# Shaping a nanobody interface for a Methylobacterium DUF6894 protein

The target is a DUF6894 family protein from Methylobacterium.

Target sequence: MAVSDPAEIAVGACGKVGKTSMPRRLYRFHCLGGGDAVFDLCGRWLSSIREVRQQADRVALALMIGVSCQDWTMWFVDVRDAAGRLVLMRAFTVVKVA

Starting nanobody, numbered sequentially along the chain: EVQLVESGGGLVQPGGSLRLSCAASGFTVSSYNMGWFRQAPGQEREFVALIASIDGITDYSDSARGRFTISRDNAKNTVYLQMNSLKPEDTGVYFCAAIKWDAIVEAGEYDYWGQGTQVTVSS

Here is the predicted structure of the unmutated complex.
Amino acid sequence: MAVSDPAEIAVGACGKVGKTSMPRRLYRFHCLGGGDAVFDLCGRWLSSIREVRQQADRVALALMIGVSCQDWTMWFVDVRDAAGRLVLMRAFTVVKVA
Amino acid sequence: EVQLVESGGGLVQPGGSLRLSCAASGFTVSSYNMGWFRQAPGQEREFVALIASIDGITDYSDSARGRFTISRDNAKNTVYLQMNSLKPEDTGVYFCAAIKWDAIVEAGEYDYWGQGTQVTVSS
């Protein structure tokens, strides 16, 4: 069984670049499923719910591309704000095209 | 046709309990993300609780956590909000809402809404 090491995803470098006066907030994009988790240690600064949904989709796709032959049907992205409050949960299955 | 019908609101003294019901028709509640929101006079609708379609995962606002419980009865196609230890600041109109794709706390994102049921907590 060739499963990518999820620790590499969870330990990504934290680089925040180019802050402006725009009303951005910090969100964290955790992937959860089947008793497993890939935690977002860095987070992402975003300014709208549309951007949050787009980022959730990117995170889910990145994990699904990086780990072949995995059943993703019970996986979701758990998006939290800086205070740890739930913002949105998005199922991996909704992200797939057709 | 999708319909959400809330019931169970009323007048209660501080410390009391109420159970709100949201009967759904036109869809299966387990296939939607369901939420409860409330609105006090002069305020925007605020998130109270949600139950996600995926695996029945629940979450709560800070003010509701520990006092309120959202649950789902798939056989009756109904969502409940059990409210315990009610406080005057819980007073408002409580709305049931549904959204298909995302379990989300932003009221403006929900597709379907009930008419609301009044909850009044006063001595």
């Amino acid at each position: 069984m060739a499963v990518s090491d999820p620790a590499e995803i969870a330990v990504g470098a934290c680089g925040k670049v180019g802050k402006t006066s725009m009303p951005r907030r910090l969100y964290r994009f955790h992937c959860l499923g089947g008793g497993d988790a890939v935690f977002d240690l860095c987070g992402r600064w975003l300014s709208s719910i549309r951007e949050v949904r787009q980022q959730a989709d990117r995170v889910a796709l990145a994990l699904m591309i990086g780990v072949s032959c995995q059943d993703w049907t019970m996986w979701f992205v758990d998006v939290r704000d800086a205070a740890g409050r739930l913002v949105l949960m998005r199922a991996f299955t909704v992200v797939k095209v057709a | 046709e999708v319909q959400l019908v809330e019931s169970g609101g009323g007048l209660v003294q501080p410390g009391g309990s109420l159970r709100l019901s949201c009967a759904a028709s036109g869809f299966t509640v387990s296939s939607y993300n369901m939420g409860w929101f409330r609105q006090a006079p002069g305020q925007e609708r605020e998130f109270v609780a949600l139950i996600a379609s995926i695996d029945g995962i629940t979450d709560y606002s800070d003010s509701a956590r520990g006092r309120f419980t959202i649950s789902r009865d798939n056989a009756k196609n109904t969502v409940y909000l059990q409210m315990n230890s009610l406080k005057p600041e819980d007073t408002g109109v409580y709305f049931c809402a549904a959204i298909k794709w995302d379990a989300i706390v932003e009221a403006g994102e929900y597709d379907y809404w009930g008419q609301g049921t009044q909850v009044t907590v006063s001595s």

All structures and binding outcomes here are predictions from modeling, not measurements.

## Acidic side chains in CDR3

The first mutant, D102Q in the nanobody's CDR3 loop, scores below the starting design, which remains the template (the best design so far). D102 forms salt bridges with target R53, on a helix, and R90, on a strand, and rests against target L88. Glutamine is polar but uncharged, and with it the complex cannot be modeled reliably. The lost attraction to the arginines is a likely cause.

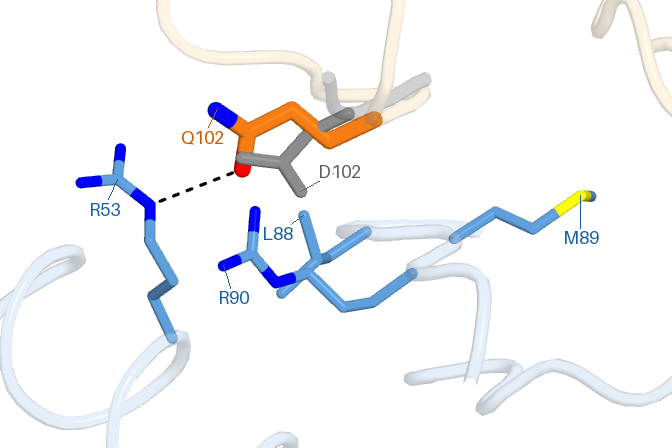
D102Q beside target R53, L88, M89 and R90, with the old side chain in gray, the new one in orange and target residues in blue. The close-ups each come from a single predicted structure, whose polar contacts are dashed; the discussion ignores those that don't recur across predictions.

Further along CDR3, E109Q lowers predicted affinity. The template's glutamate lies against target I49 and pairs with target R53, while the mutant finds no dependable binding position. The two side chains are nearly the same size, which points to charge as the useful property. E109 stays.

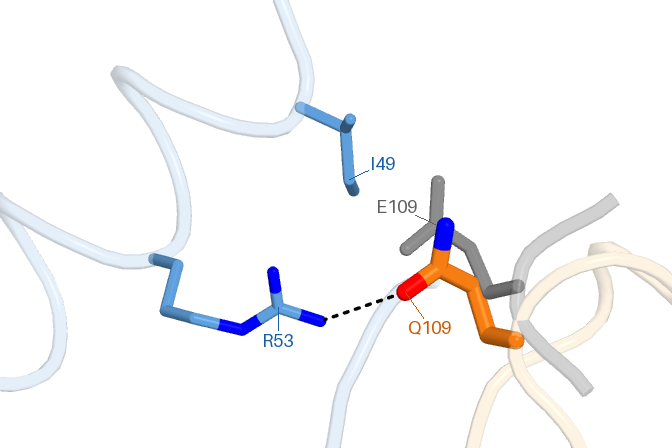
E109Q with target I49 and R53.

## The CDR2 loop

D55G is predicted to be strongly advantageous and becomes the template. The aspartate sits against M74 in a target loop, whereas glycine only grazes it. Less contact can be an improvement: the replacement may spare a charged group the cost of shedding water beside a nonpolar methionine, or let CDR2 bend more comfortably.

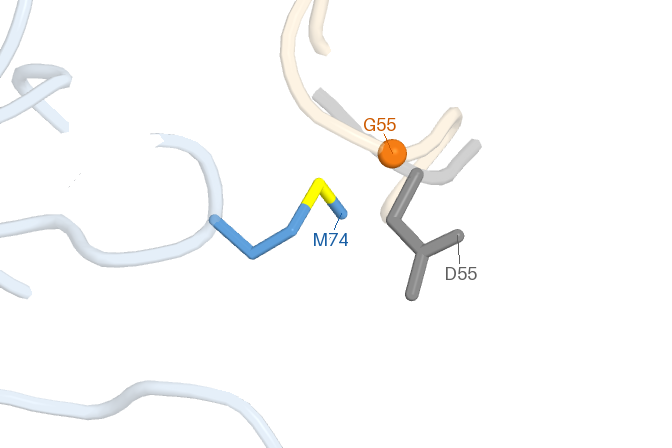
D55G next to target M74.

## The middle of CDR3

D102V scores far below this new template. The aspartate leans on target R53 and makes salt bridges to both R53 and R90. Valine's branched hydrocarbon can form neither bridge, and the model no longer places the nanobody with confidence. As with glutamine, the missing charge is the probable explanation.

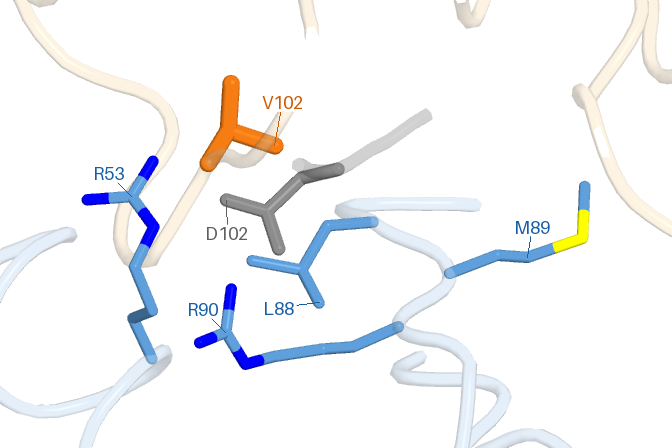
D102V laid onto the template's pose, with target R53, L88, M89 and R90.

Next door, W101F is predicted to be tolerated, scoring about level with the template. Tryptophan and phenylalanine both touch V94 on a target helix, so the larger ring system seems to add little. The template keeps W101.

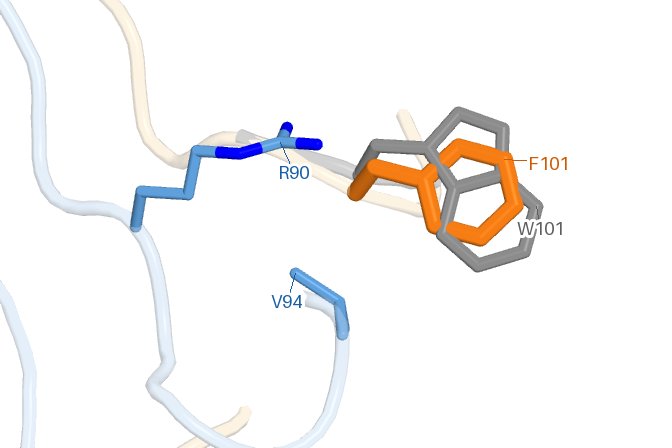
W101F with target R90 and V94.

The calculation heavily disfavors K100S. The lysine has no lasting contact with the target, yet the serine mutant yields no trustworthy complex. The contacts do not explain this result, though K100 might support the shape of CDR3. It is retained.

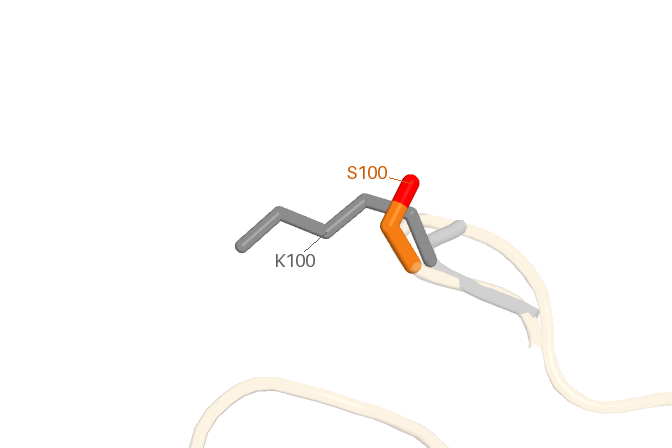
K100S laid onto the template's pose, with no target residue near enough to draw.

## The end of CDR2

With D59Q, predicted affinity is much lower. D59 makes a salt bridge to R80 on a target strand and rests on target L86. Glutamine keeps the L86 contact but offers R80 only a hydrogen bond, and the nanobody's L50 draws back from L86. A neutral hydrogen bond to this arginine appears to be a poor substitute for the charge pair.

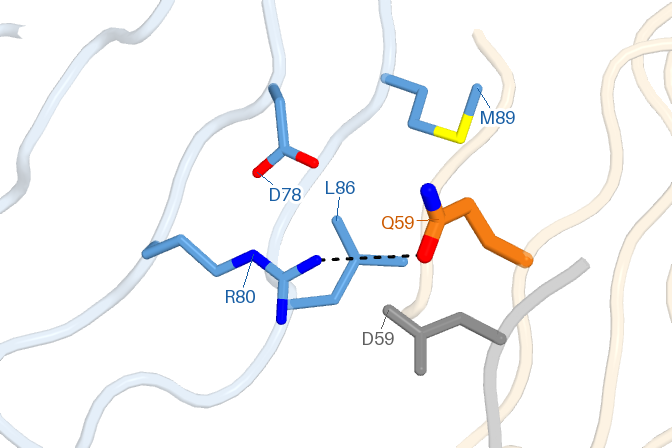
D59Q among target D78, R80, L86 and M89.

D59Y scores above the template and is carried forward alongside G55. Tyrosine gives up the salt bridge to target R80, but it stays against target L86 and adds a hydrogen bond to that residue's backbone. The ring and the new bond together plausibly outweigh the lost charge. The nanobody's L50 loses its packing against L86 here too, so that loss alone is unlikely to explain the glutamine result.

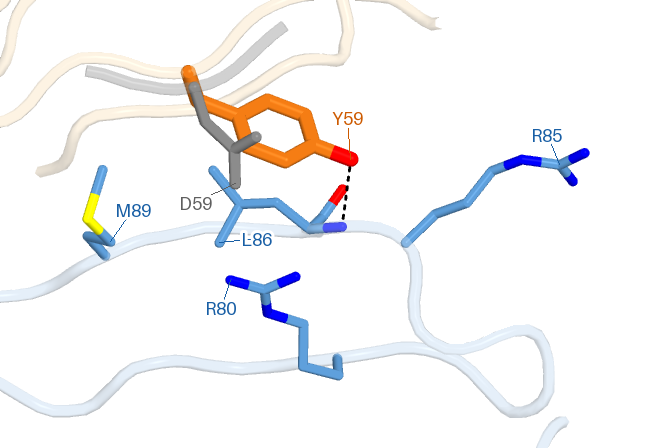
D59Y with target R80, R85, L86 and M89.

Y59W is predicted to be severely damaging. Tryptophan lies against both R80 and L86 of the target, but tyrosine's hydrogen bond to the L86 backbone is gone. An aromatic ring alone is apparently insufficient, and the position of the hydroxyl or the smaller size of tyrosine may be what counts.

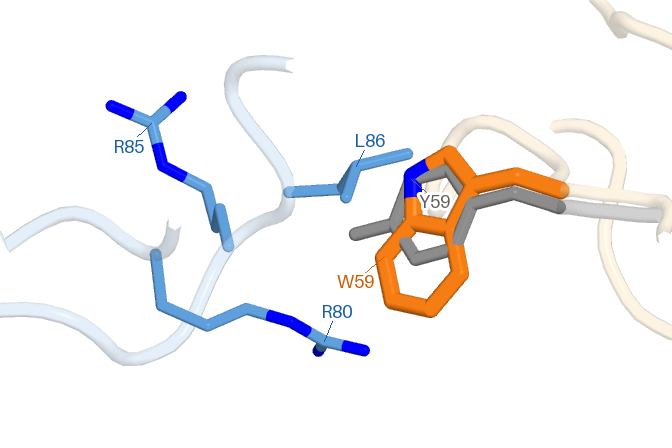
Y59W beside target R80, R85 and L86.

Y59L also falls far below the template, so tyrosine stays. Leucine could in principle suit the nonpolar target L86, but its side chain cannot hydrogen bond to the backbone, and the mutant's placement is uncertain. Taken together, the variants suggest that this position needs packing plus a well-matched polar interaction, supplied best by tyrosine and next best by aspartate.

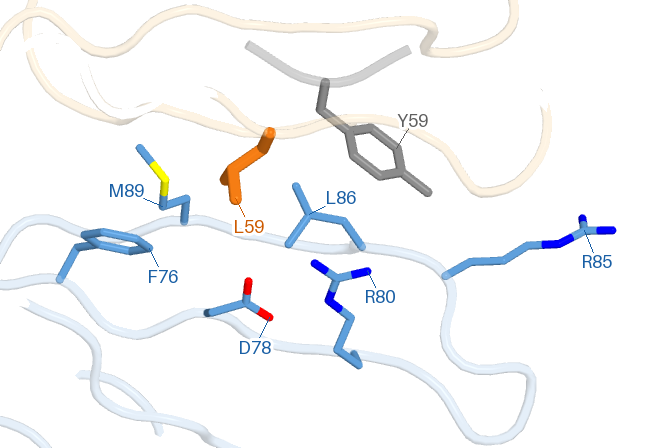
Y59L with target F76, D78, R80, R85, L86 and M89.

## CDR3 along the target's helix and strand

Predicted affinity drops sharply with I99F, near the base of CDR3. Isoleucine only brushes target R53, and the phenylalanine mutant has no well-defined bound arrangement. So slight a contact explains little, although a bulky ring here could disturb the loop. I99 remains.

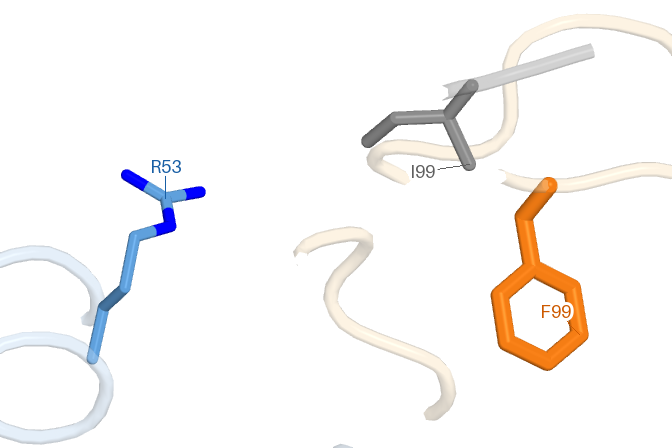
I99F near target R53.

A103M is strongly disfavored by the calculation. Locally the contacts hold: both alanine and methionine touch target M89 and share a backbone-to-backbone hydrogen bond with it. The losses appear in CDR2, where the nanobody's I54 comes away from target M74, W75 and A91. The longer side chain may act as a wedge that shifts the nanobody, and the template keeps alanine.

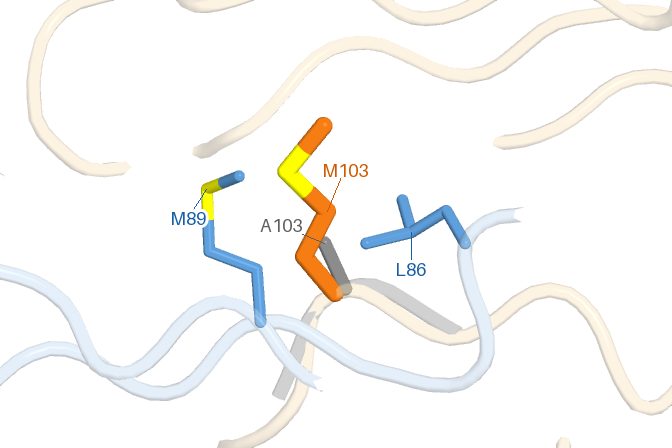
A103M with target L86 and M89.

The neighboring replacement, I104T, scores below the template. Isoleucine spans two hydrophobic target residues, I49 on the helix and L88 on the strand. Threonine keeps L88 and gains a hydrogen bond to the backbone of target V87, but loses I49. The extra bond seems not to repay the missing nonpolar contact, so I104 stays.

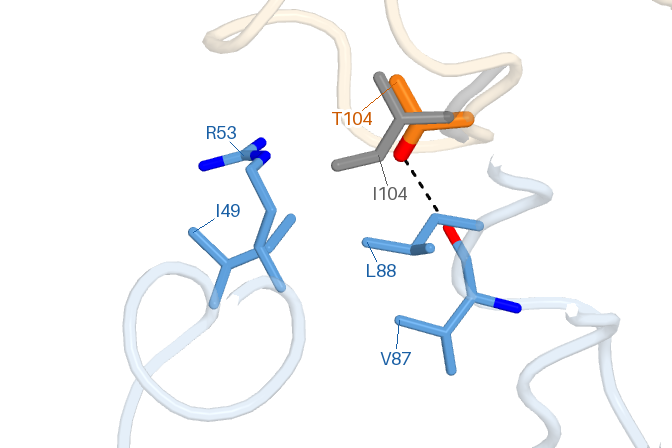
I104T among target I49, R53, V87 and L88.

D102G is predicted to be highly damaging. Glycine removes the side chain that rests on target R53 and pairs with both R53 and R90, and no convincing complex emerges. Added flexibility may contribute, but glutamine, valine and glycine all lack the negative charge, which is the simplest shared explanation.

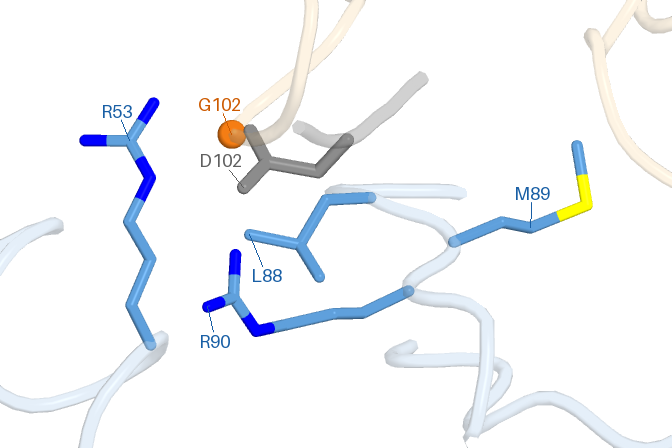
D102G laid onto the template's pose, alongside target R53, L88, M89 and R90.

W101E raises predicted affinity and joins G55 and Y59 in the template. Where tryptophan touches target V94, glutamate instead lies against target R53 and R90 and forms salt bridges with both. The nanobody's D102 stops packing against R53 but keeps its own salt bridges. Since exchanging one ring for another changes little here, the gain probably comes from giving the arginines another acidic partner.

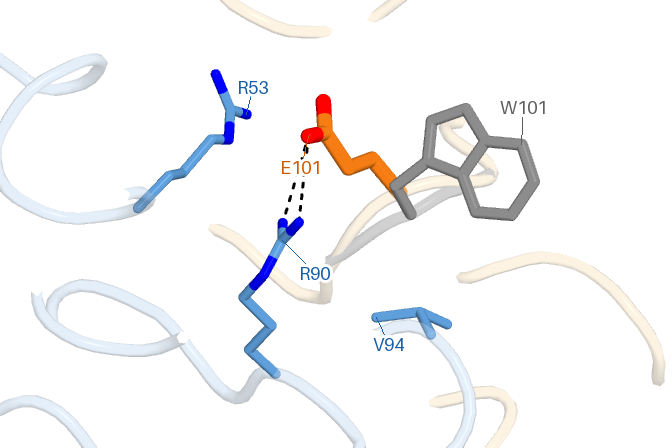
W101E with target R53, R90 and V94.

## The start of CDR2

L50W scores far below the updated template and is set aside. Leucine makes only glancing contact with target L86 and M89, and tryptophan merely skims M89. Meanwhile, the nanobody's I54 loses its hold on target M74, F76 and A91. As with A103M, extra bulk near M89 may push CDR2 out of position.

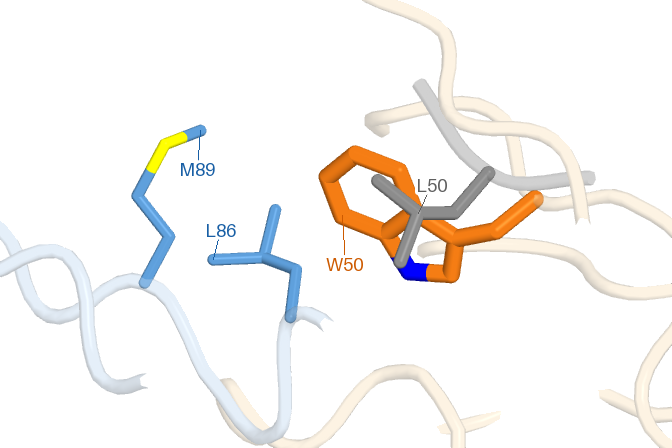
L50W beside target L86 and M89.

## What this target wants from a binder

The top-ranked design combines D55G, D59Y and W101E. Its predicted affinity is far higher than that of the starting nanobody, and its interface is modeled with confidence.

Final sequence: EVQLVESGGGLVQPGGSLRLSCAASGFTVSSYNMGWFRQAPGQEREFVALIASIGGITYYSDSARGRFTISRDNAKNTVYLQMNSLKPEDTGVYFCAAIKEDAIVEAGEYDYWGQGTQVTVSS

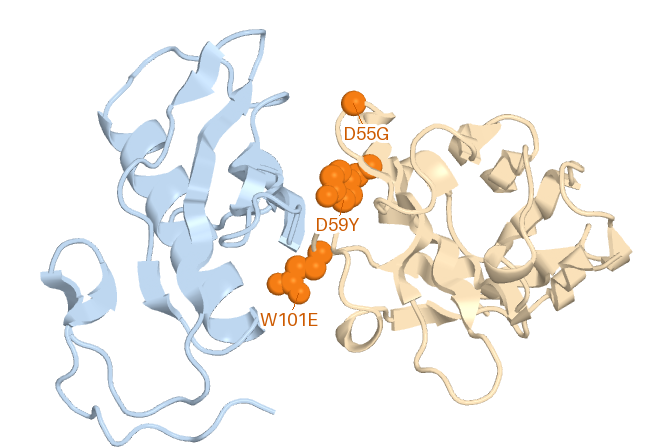
The whole final complex, with the target in pale blue, the nanobody in pale orange and the side chains that differ from the start as orange spheres.

The predictions favor an acidic CDR3 facing target R53 and R90. The nanobody's E101 and D102 each pair with both arginines, and its E109 pairs with R53. Beside them, nanobody positions 103 to 105 run along the target's strand, with backbone hydrogen bonds from A103 to target M89 and from V105 to target V87. A small side chain is preferred at 103, and a hydrophobic one that reaches target I49 and L88 at 104.

In CDR2, the calculation favors glycine at 55 and tyrosine at 59, which both packs against target L86 and bonds to its backbone. The nanobody's I54 and I57 together cover a nonpolar patch of target M74, W75, F76, M89 and A91. Like V105, these isoleucines are never varied, so their value is inferred from modeled contacts alone.

The predictions argue against neutralizing nanobody positions 102 or 109, adding bulk at 50, 99 or 103, putting threonine at 104, or using glutamine, leucine or tryptophan at 59. They also favor keeping K100, even though it makes no steady contact with the target.